# Swapping side chains on a nanobody against an EthD domain protein

Our target is an EthD domain-containing protein from Leotiomycetes.

Here is its sequence: MPALITLLYPAVEFDLDYYLNSHMKLVQEKWGKSGLRSWSVTKLDPSSGNIAQCSLVWDSVEAFQNAVTSEVGASVMADIANYTKGKPSTIVGEIVGTS

And here is our starting nanobody, numbered sequentially along the chain: EVQLVESGGGLVQAGGSLRLSCAASGFDFEAAIMYWYRQAPGKEREWVAAISMLIPARYADSVKGRFTISRDNSKNTVYLQMNSLKPEDTAVYYCNVRFVDRSGVLEDYWGQGTQVTVSS

The predicted pose of the binder on its target:
């Protein structure tokens, strides 16, 4: 089952330029052949309490979990400190319908 | 200077419990990804658990339901609570951190390890 992983970043220190121009390029480089299908980054209305959202579509929840805990995934996870001091919320789901 | 110091290992009977600690310094602990690995005699080092602010606690299949990783950001310490221990859990347990510096270089640091011995 394809999976949707949603990361919500709180409206605290968040370097959007680094995120788009460095972090997401790293994500594509490191996970693009490990089951990551697509991603999008949304700038959010600050009234929500969050400033950014990343939506990742993966081949499966298991593919995401394996990629994150792999040696290759460690460099992606280690890069988080370079763009935020906030604690993002991670929401994991299976895609059960599309248009 | 990055330092990782593991403690809490020892000898325990099967079915028993131990709690490992890894005291960390020299990096932004709250934003880091922390790992536990183990290496049994004659085997390759294997991943056991991971924790970060981004990833919910994640475990190798062999330890799911028995081990719990946690962190205390005020003490810059990561823990591994090991319950229902089995002889096959006997290994040296290592704390590990990885992060990317300003130059884009992956930094990879390991503690010295702490021995866990589970007797039957």
């Amino acid at each position: 089952m394809p999976a949707l992983i949603t990361l919500l970043y709180p409206a605290v220190e968040f370097d959007l330029d680094y995120y788009l121009n460095s972090h997401m390029k790293l994500v594509q480089e490191k996970w693009g052949k490990s089951g990551l299908r697509s991603w999008s980054v949304t700038k959010l209305d600050p009234s929500s309490g969050n400033i950014a959202q990343c939506s990742l579509v993966w081949d499966s929840v298991e593919a995401f979990q394996n990629a994150v805990t792999s040696e290759v995934g460690a460099s992606v996870m280690a890069d988080i400190a370079n763009y935020t001091k906030g604690k993002p919320s991670t929401i994991v789901g299976e895609i059960v319908g599309t248009s | 200077e990055v330092q990782l110091v593991e403690s809490g290992g020892g000898l325990v009977q099967a079915g028993g419990s131990l709690r490992l600690s890894c005291a960390a310094s020299g990096f932004d602990f709250e934003a880091a990804i922390m790992y536990w690995y183990r290496q049994a005699p004659g085997k390759e080092r294997e991943w056991v658990a991971a924790i970060s602010m981004l990833i919910p606690a994640r475990y190798a299949d062999s330890v799911k339901g028995r081990f719990t990783i946690s962190r205390d950001n005020s003490k810059n310490t990561v823990y591994l609570q090991m319950n229902s221990l089995k002889p096959e859990d006997t290994a040296v347990y290592y704390c590990n951190v990885r992060f990317v510096d300003r130059s884009g270089v992956l930094e990879d640091y390991w503690g010295q390890g702490t021995q866990v011995t589970v007797s039957s």

All the structures and binding effects we discuss are computed rather than measured, and they may be mistaken.

## 1. Met53 to Ser

We begin in the binder's CDR2 loop, with Met53 to Ser. Predicted affinity for this candidate goes down. We have traded a long, hydrophobic side chain for a small polar one, but neither version can be placed reliably on the target, so we have no contacts to explain the drop. The starting design remains the parent sequence.

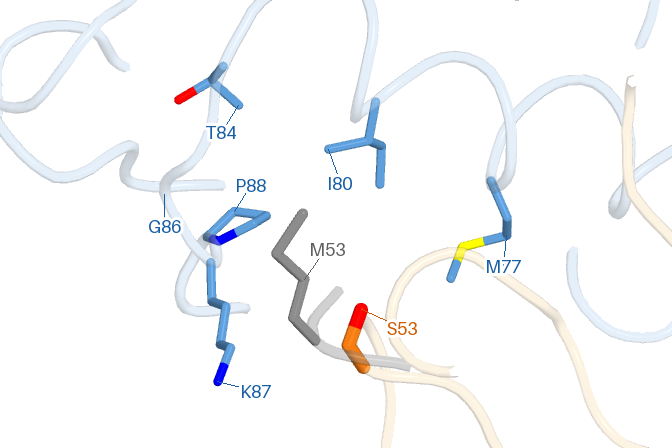
Met53 to Ser, with the old side chain in gray, the new one in orange, and target residues including Met77, Ile80, Lys87 and Pro88 in blue. Each close-up shows one of several predicted models, with close polar atoms joined by dashes; the text goes by what most predictions agree on, which may be fewer bonds.

## 2. Leu106 to Phe

Now to CDR3, with Leu106 to Phe. Against the parent sequence, this candidate loses on predicted affinity. An aromatic ring replaces a branched chain, but the binding arrangement is uncertain for both, so the cause stays open. We keep leucine.

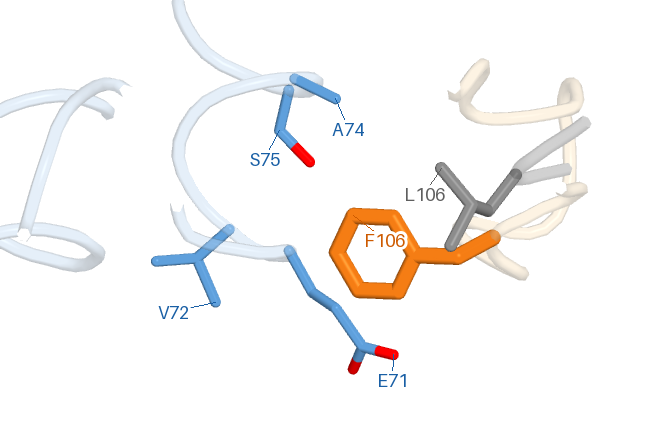
Leu106 to Phe near target Glu71, Val72, Ala74 and Ser75, with the old binder laid onto the new pose.

## 3. Arg58 to Tyr

Introduced into CDR2, Arg58 to Tyr weakens the computed affinity. The swap removes a positive charge and adds a rigid ring. Without a dependable complex before or after, we cannot say which matters, and arginine stays.

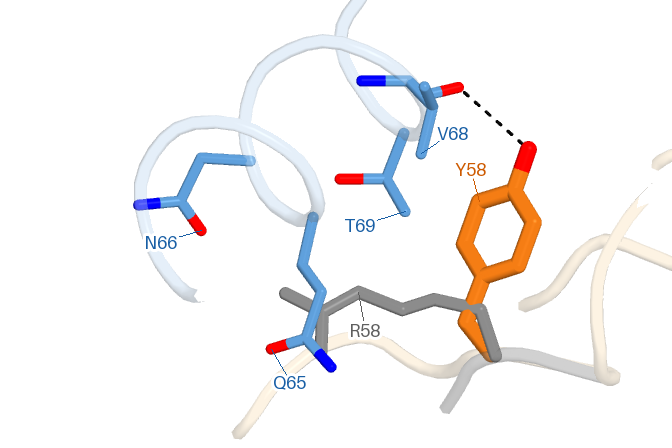
Arg58 to Tyr, shown with target Gln65, Asn66, Val68 and Thr69.

## 4. Arg58 to Lys

At the same position, take Arg58 to Lys. The predicted effect on binding is favorable. The nanobody now settles into a credible position, where its Lys58 rests against target Gln65 and hydrogen-bonds to target Asn66. Arginine and lysine are both positive, so the difference probably lies in shape, with lysine's smaller tip fitting this polar stretch of helix. This becomes the parent sequence.

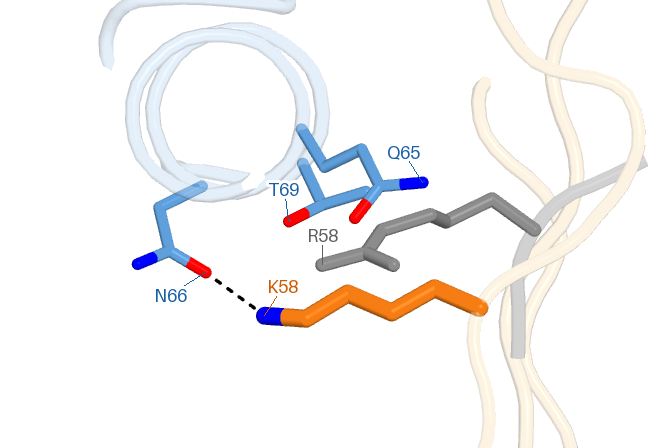
Arg58 to Lys, shown with target Gln65, Asn66 and Thr69.

## 5. Ala57 to Gly

The binder bearing Ala57 to Gly, next door in CDR2, outperforms the parent sequence in the predictions. Either residue only grazes target Gln65, and the changes appear elsewhere. Binder Ala50 and Ile55 both gain contact with target Thr69, while binder Leu54 loses a backbone hydrogen bond to target Thr90. Glycine's backbone freedom may let the loop seat itself differently. We carry Gly57 forward.

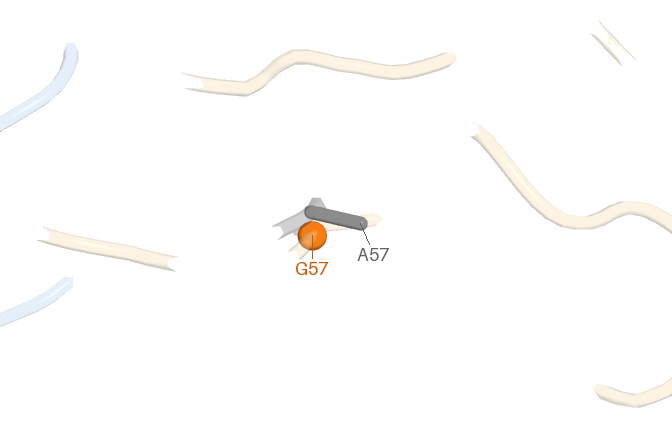
Ala57 to Gly, with no target residue close enough to be drawn.

## 6. Leu54 to Thr

Staying in CDR2, we come to Leu54 to Thr. Predicted affinity falls sharply. Leucine lies against target Val68 and Met77, both hydrophobic, and with threonine the model no longer finds a reliable complex. A shorter, partly polar side chain presumably cannot cover that patch. We keep leucine.

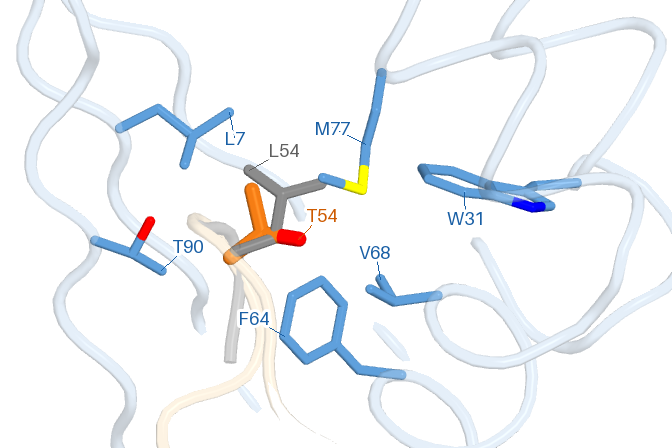
Leu54 to Thr laid onto the earlier pose, among target residues including Leu7, Phe64, Val68 and Met77.

## 7. Glu30 to Ser, Ser52 to Glu and Met53 to Gln

This candidate combines Glu30 to Ser in CDR1 with Ser52 to Glu and Met53 to Gln in CDR2. Against the parent sequence, it loses heavily on predicted affinity. In the parent, Glu30 touches target Lys87, Ser52 touches target Met77, and Met53 spans target Met77, Ile80 and Pro88. The candidate has no trustworthy placement. Charged and polar groups beside target Met77 could be costly, but we cannot separate the swaps, and none is kept.

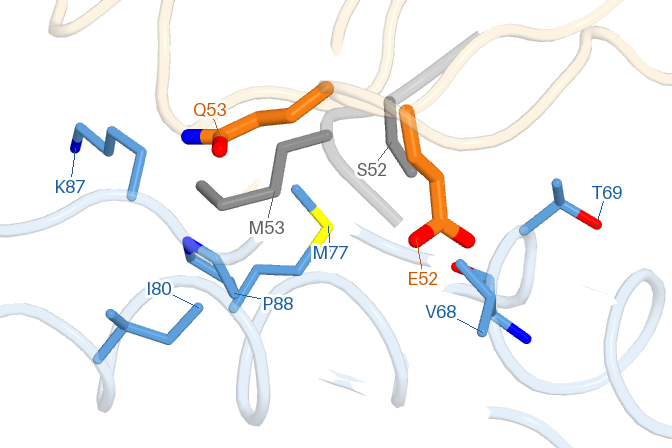
Met53 to Gln and Ser52 to Glu laid onto the earlier pose, near target Met77, Ile80, Lys87 and Pro88.

## 8. Ala31 to Pro, Met53 to Ala and Ile55 to Leu

Introduced together, Ala31 to Pro in CDR1 and Met53 to Ala and Ile55 to Leu in CDR2 severely compromise the modelled affinity. Beforehand, Ala31 brushes target Met77, Met53 covers target Met77, Ile80 and Pro88, and Ile55 meets target Phe64, Val68 and Thr69. Afterwards, the complex is too uncertain to read. Proline's stiffness, alanine's small size or leucine's different branching could each contribute. The parent sequence stands.

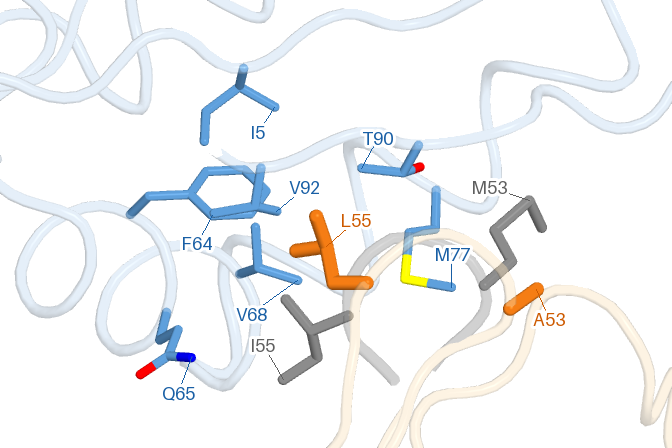
Ile55 to Leu and Met53 to Ala laid onto the earlier pose, near target Phe64, Val68, Met77 and Thr90.

## 9. Gly57 to Gln

What about Gly57 to Gln in CDR2? For binding this target, the prediction is unfavorable. Glycine hardly reaches target Gln65, yet with glutamine we lose a well-defined complex. Since glycine also does better than alanine, this position may need flexibility or room more than a contact of its own. Glycine stays.

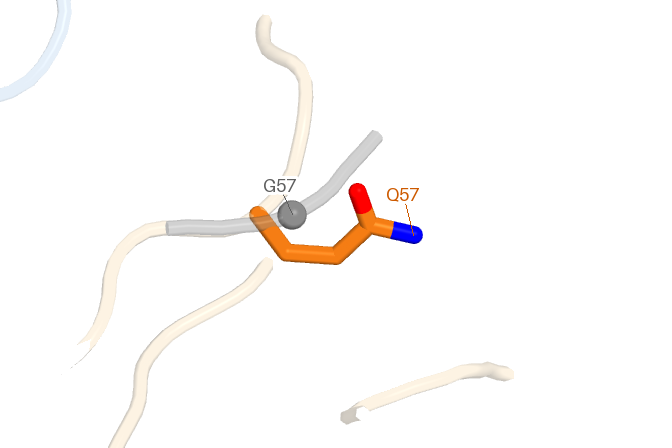
Gly57 to Gln, with no target residue near enough to appear.

## 10. Leu54 to His

The binder bearing Leu54 to His in CDR2 is predicted to fall far short of the parent sequence. Leucine's contacts with target Val68 and Met77 give way to an uncertain placement. Histidine has bulk, but it is flat and polar. Taken with threonine, it suggests that this site needs a well-fitting hydrophobic side chain, and we again keep leucine.

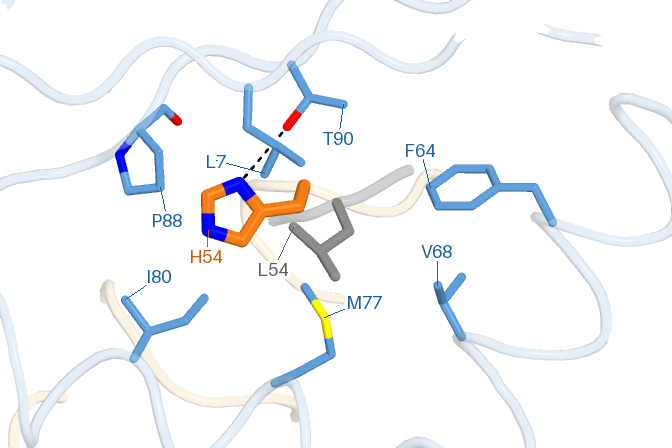
Leu54 to His, shown with target residues including Leu7, Phe64, Val68 and Met77.

## 11. Glu30 to Phe

Back in CDR1, we have Glu30 to Phe. Predicted affinity stays about the same. Glutamate sits against target Lys87, and phenylalanine reaches target Pro88 as well. Binder Leu54 picks up target Leu7, and binder Ile55 exchanges target Thr69 for Gln65. Perhaps the extra packing just offsets the lost attraction between opposite charges. We stay with Glu30.

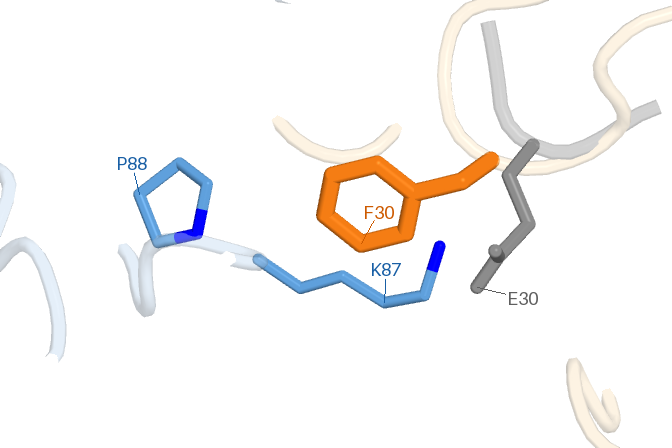
Glu30 to Phe, shown with target Lys87 and Pro88.

## 12. Ile33 to Asp

Against the parent sequence, the candidate with Ile33 to Asp in CDR1 loses on computed affinity. Isoleucine fits against target Thr69, Ala74 and Met77, whereas aspartate only skims target Val68 and Met77. Binder Met53 also lets go of target Met77, although binder Ile55 gains target Gln65. A short, charged group seems ill suited to this largely nonpolar surface, and isoleucine stays.

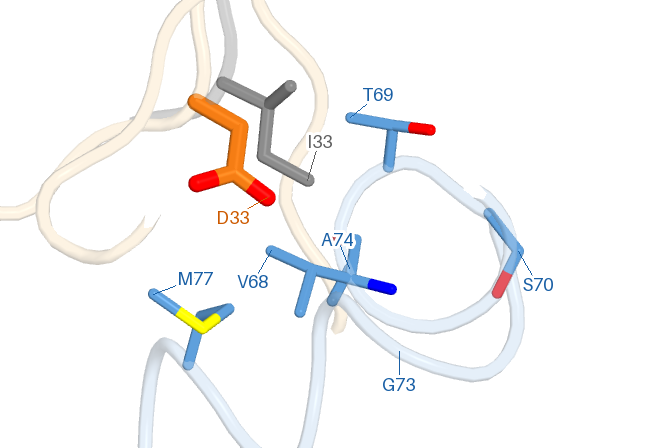
Ile33 to Asp, shown with target residues including Val68, Thr69, Ala74 and Met77.

## 13. Ala31 to Leu

Introduced into CDR1, Ala31 to Leu improves the predicted affinity. Alanine makes only glancing contact with target Met77, while leucine reaches target Ile80. There is some give and take, as binder Met53 loses target Ile80 and binder Ile55 loses target Val68. The longer hydrophobic chain may simply cover Ile80 better from this side. Leu31 joins the parent sequence.

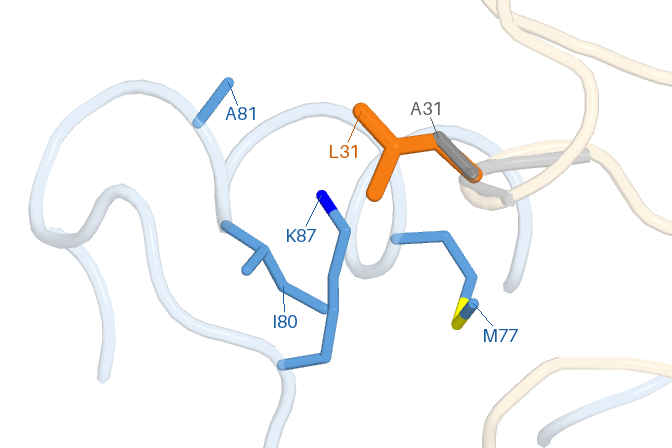
Ala31 to Leu, shown with target Met77, Ile80, Ala81 and Lys87.

## 14. Met53 to Ile, Arg98 to Lys and Leu106 to Tyr

Here Met53 to Ile in CDR2 comes with Arg98 to Lys and Leu106 to Tyr in CDR3. Their predicted effect on binding is favorable. Ile53 keeps methionine's contacts with target Lys87 and Pro88, gives up target Met77, and adds a backbone hydrogen bond to target Thr90. Arg98 only brushes target Thr69, Glu71 and Ala74, and Lys98 makes no lasting contact. Tyr106 covers target Glu71, as leucine does, and extends to Ala74.

Elsewhere, binder Leu31, Ser52 and Leu54 gain target Lys87, Met77 and Leu7, respectively. Binder Glu30 loses its salt bridge to target Lys87, and binder Ala50 and Lys58 lose packing against target Thr69 and Asn66. We cannot credit any single swap, and all three go forward.

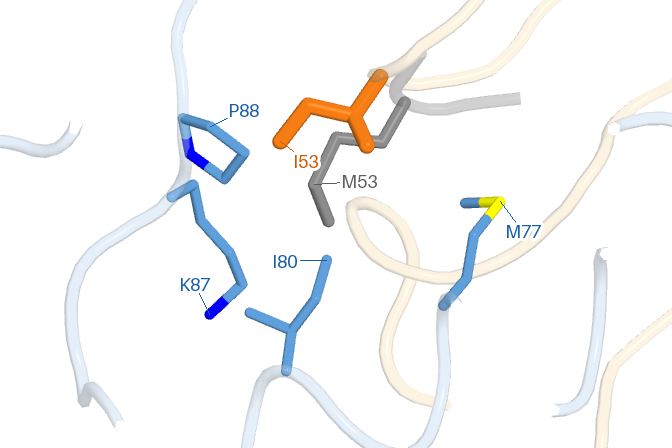
Met53 to Ile, shown with target Met77, Ile80, Lys87 and Pro88.

## 15. Tyr106 to Lys

The binder bearing Tyr106 to Lys in CDR3 underperforms the parent sequence in the predictions. Lysine stays against target Glu71 and forms a salt bridge with it, but loses target Ala74. Binder Asp28 gains a salt bridge to target Lys87, and binder Lys58 gains packing against target Asn66 and Thr69. However, binder Ile33, Ser52 and Val100 lose target Thr69, Met77 and Ala78, respectively. The new charge pairs apparently do not repay the lost packing. We keep tyrosine.

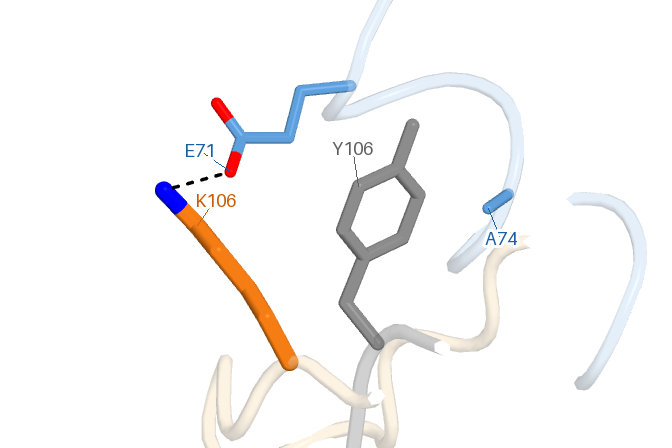
Tyr106 to Lys, shown with target Glu71 and Ala74.

## 16. Leu31 to Ile, Ala50 to Gly and Tyr106 to Gln

Now each loop changes, with Leu31 to Ile in CDR1, Ala50 to Gly in CDR2 and Tyr106 to Gln in CDR3. Predicted affinity drops steeply. Ile31 retains target Ile80 and Lys87, and Gly50 loses alanine's faint touch on target Thr69. Gln106 lies against target Glu71 and hydrogen-bonds to it, but misses Ala74.

Binder Arg102 gains target Leu26 and a salt bridge to target Asp79, while binder Ile33, Ser52 and Leu54 lose target Thr69, Met77 and Leu7. Looser central packing may explain the drop, though we cannot assign it to one swap. None is kept.

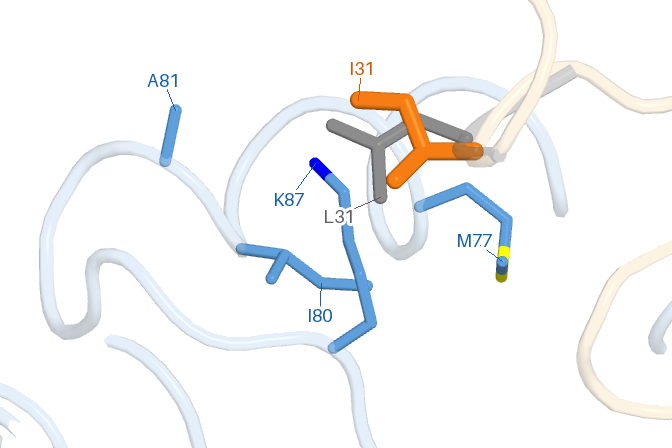
Leu31 to Ile, shown with target Met77, Ile80, Ala81 and Lys87.

## 17. Ile53 to Ser

Against the parent sequence, Ile53 to Ser in CDR2 loses by a wide margin on predicted affinity. Isoleucine's packing against target Lys87 and Pro88 disappears, as does its backbone hydrogen bond to target Thr90. Serine merely grazes target Met77 and Thr90. Binder Ser52 and Leu54 also lose target Met77 and Leu7, though binder Lys58 gains packing against target Asn66. Hydrophobic bulk here may brace the whole loop. Isoleucine stays.

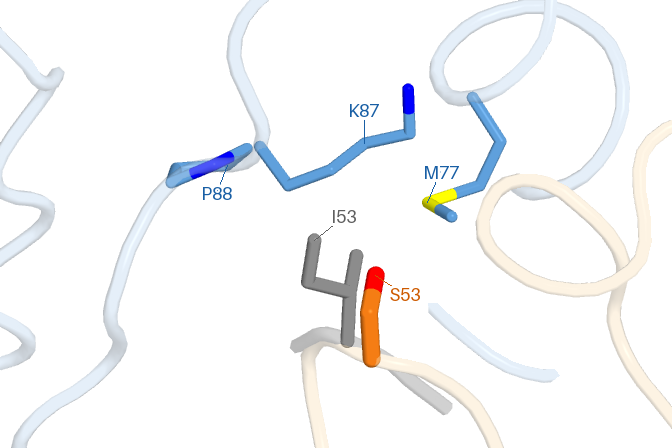
Ile53 to Ser, shown with target Met77, Lys87 and Pro88.

## 18. Lys58 to Asn

Introduced into CDR2, Lys58 to Asn lowers the expected affinity. Both residues rest against target Gln65 and hydrogen-bond to target Asn66, so the contacts do not explain the difference. We keep lysine.

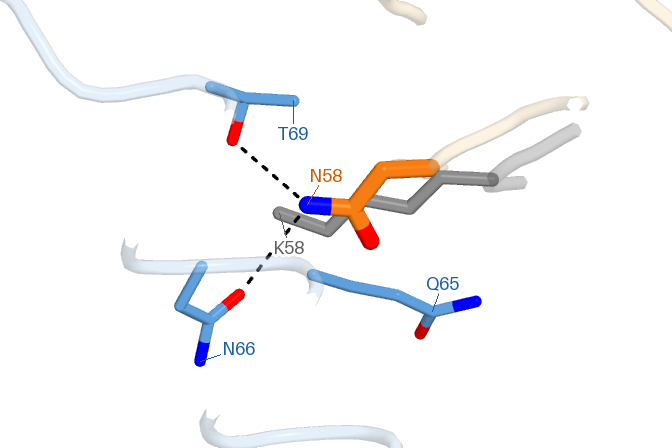
Lys58 to Asn, shown with target Gln65, Asn66 and Thr69.

## What this target wants from a binder

Our best design is candidate 14, predicted to bind far better than the start, with moderate confidence in its modelled interface. It carries Ala31 to Leu, Met53 to Ile, Ala57 to Gly, Arg58 to Lys, Arg98 to Lys and Leu106 to Tyr.

Here is its sequence: EVQLVESGGGLVQAGGSLRLSCAASGFDFELAIMYWYRQAPGKEREWVAAISILIPGKYADSVKGRFTISRDNSKNTVYLQMNSLKPEDTAVYYCNVKFVDRSGVYEDYWGQGTQVTVSS

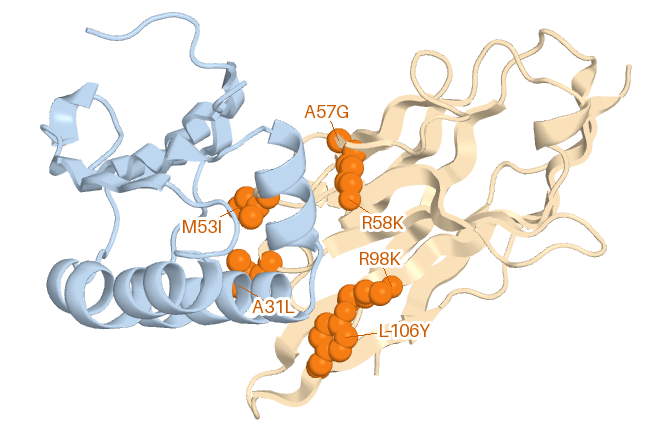
The whole final complex, with the target in pale blue, the binder in pale orange, and side chains that differ from the start as orange spheres.

The predictions favor hydrophobic cover on and around target Met77. From CDR1, Leu31 meets target Ile80 and Lys87, and Ile33 meets target Thr69, Ala74 and Met77. From CDR2, Ile53 lies against target Lys87 and Pro88 with a backbone hydrogen bond to Thr90, Leu54 against target Leu7, Val68 and Met77, and Ile55 against target Gln65 and Val68.

Around that center, they favor glycine at binder position 57 and lysine at 58, beside target Gln65 and Asn66. At binder position 106, tyrosine spanning target Glu71 and Ala74 does better than lysine, although phenylalanine's early loss warns us that a ring alone may not suffice. Binder position 30 accepts glutamate or phenylalanine. Binder Tyr35 hydrogen-bonds to the backbone of target Thr69, and binder Val100 covers target Ala74, Ser75 and Ala78, but no candidate tests either one.

Finally, the predictions steer us away from polar or charged side chains at binder positions 33, 53 and 54, and from trading close packing for extra salt bridges.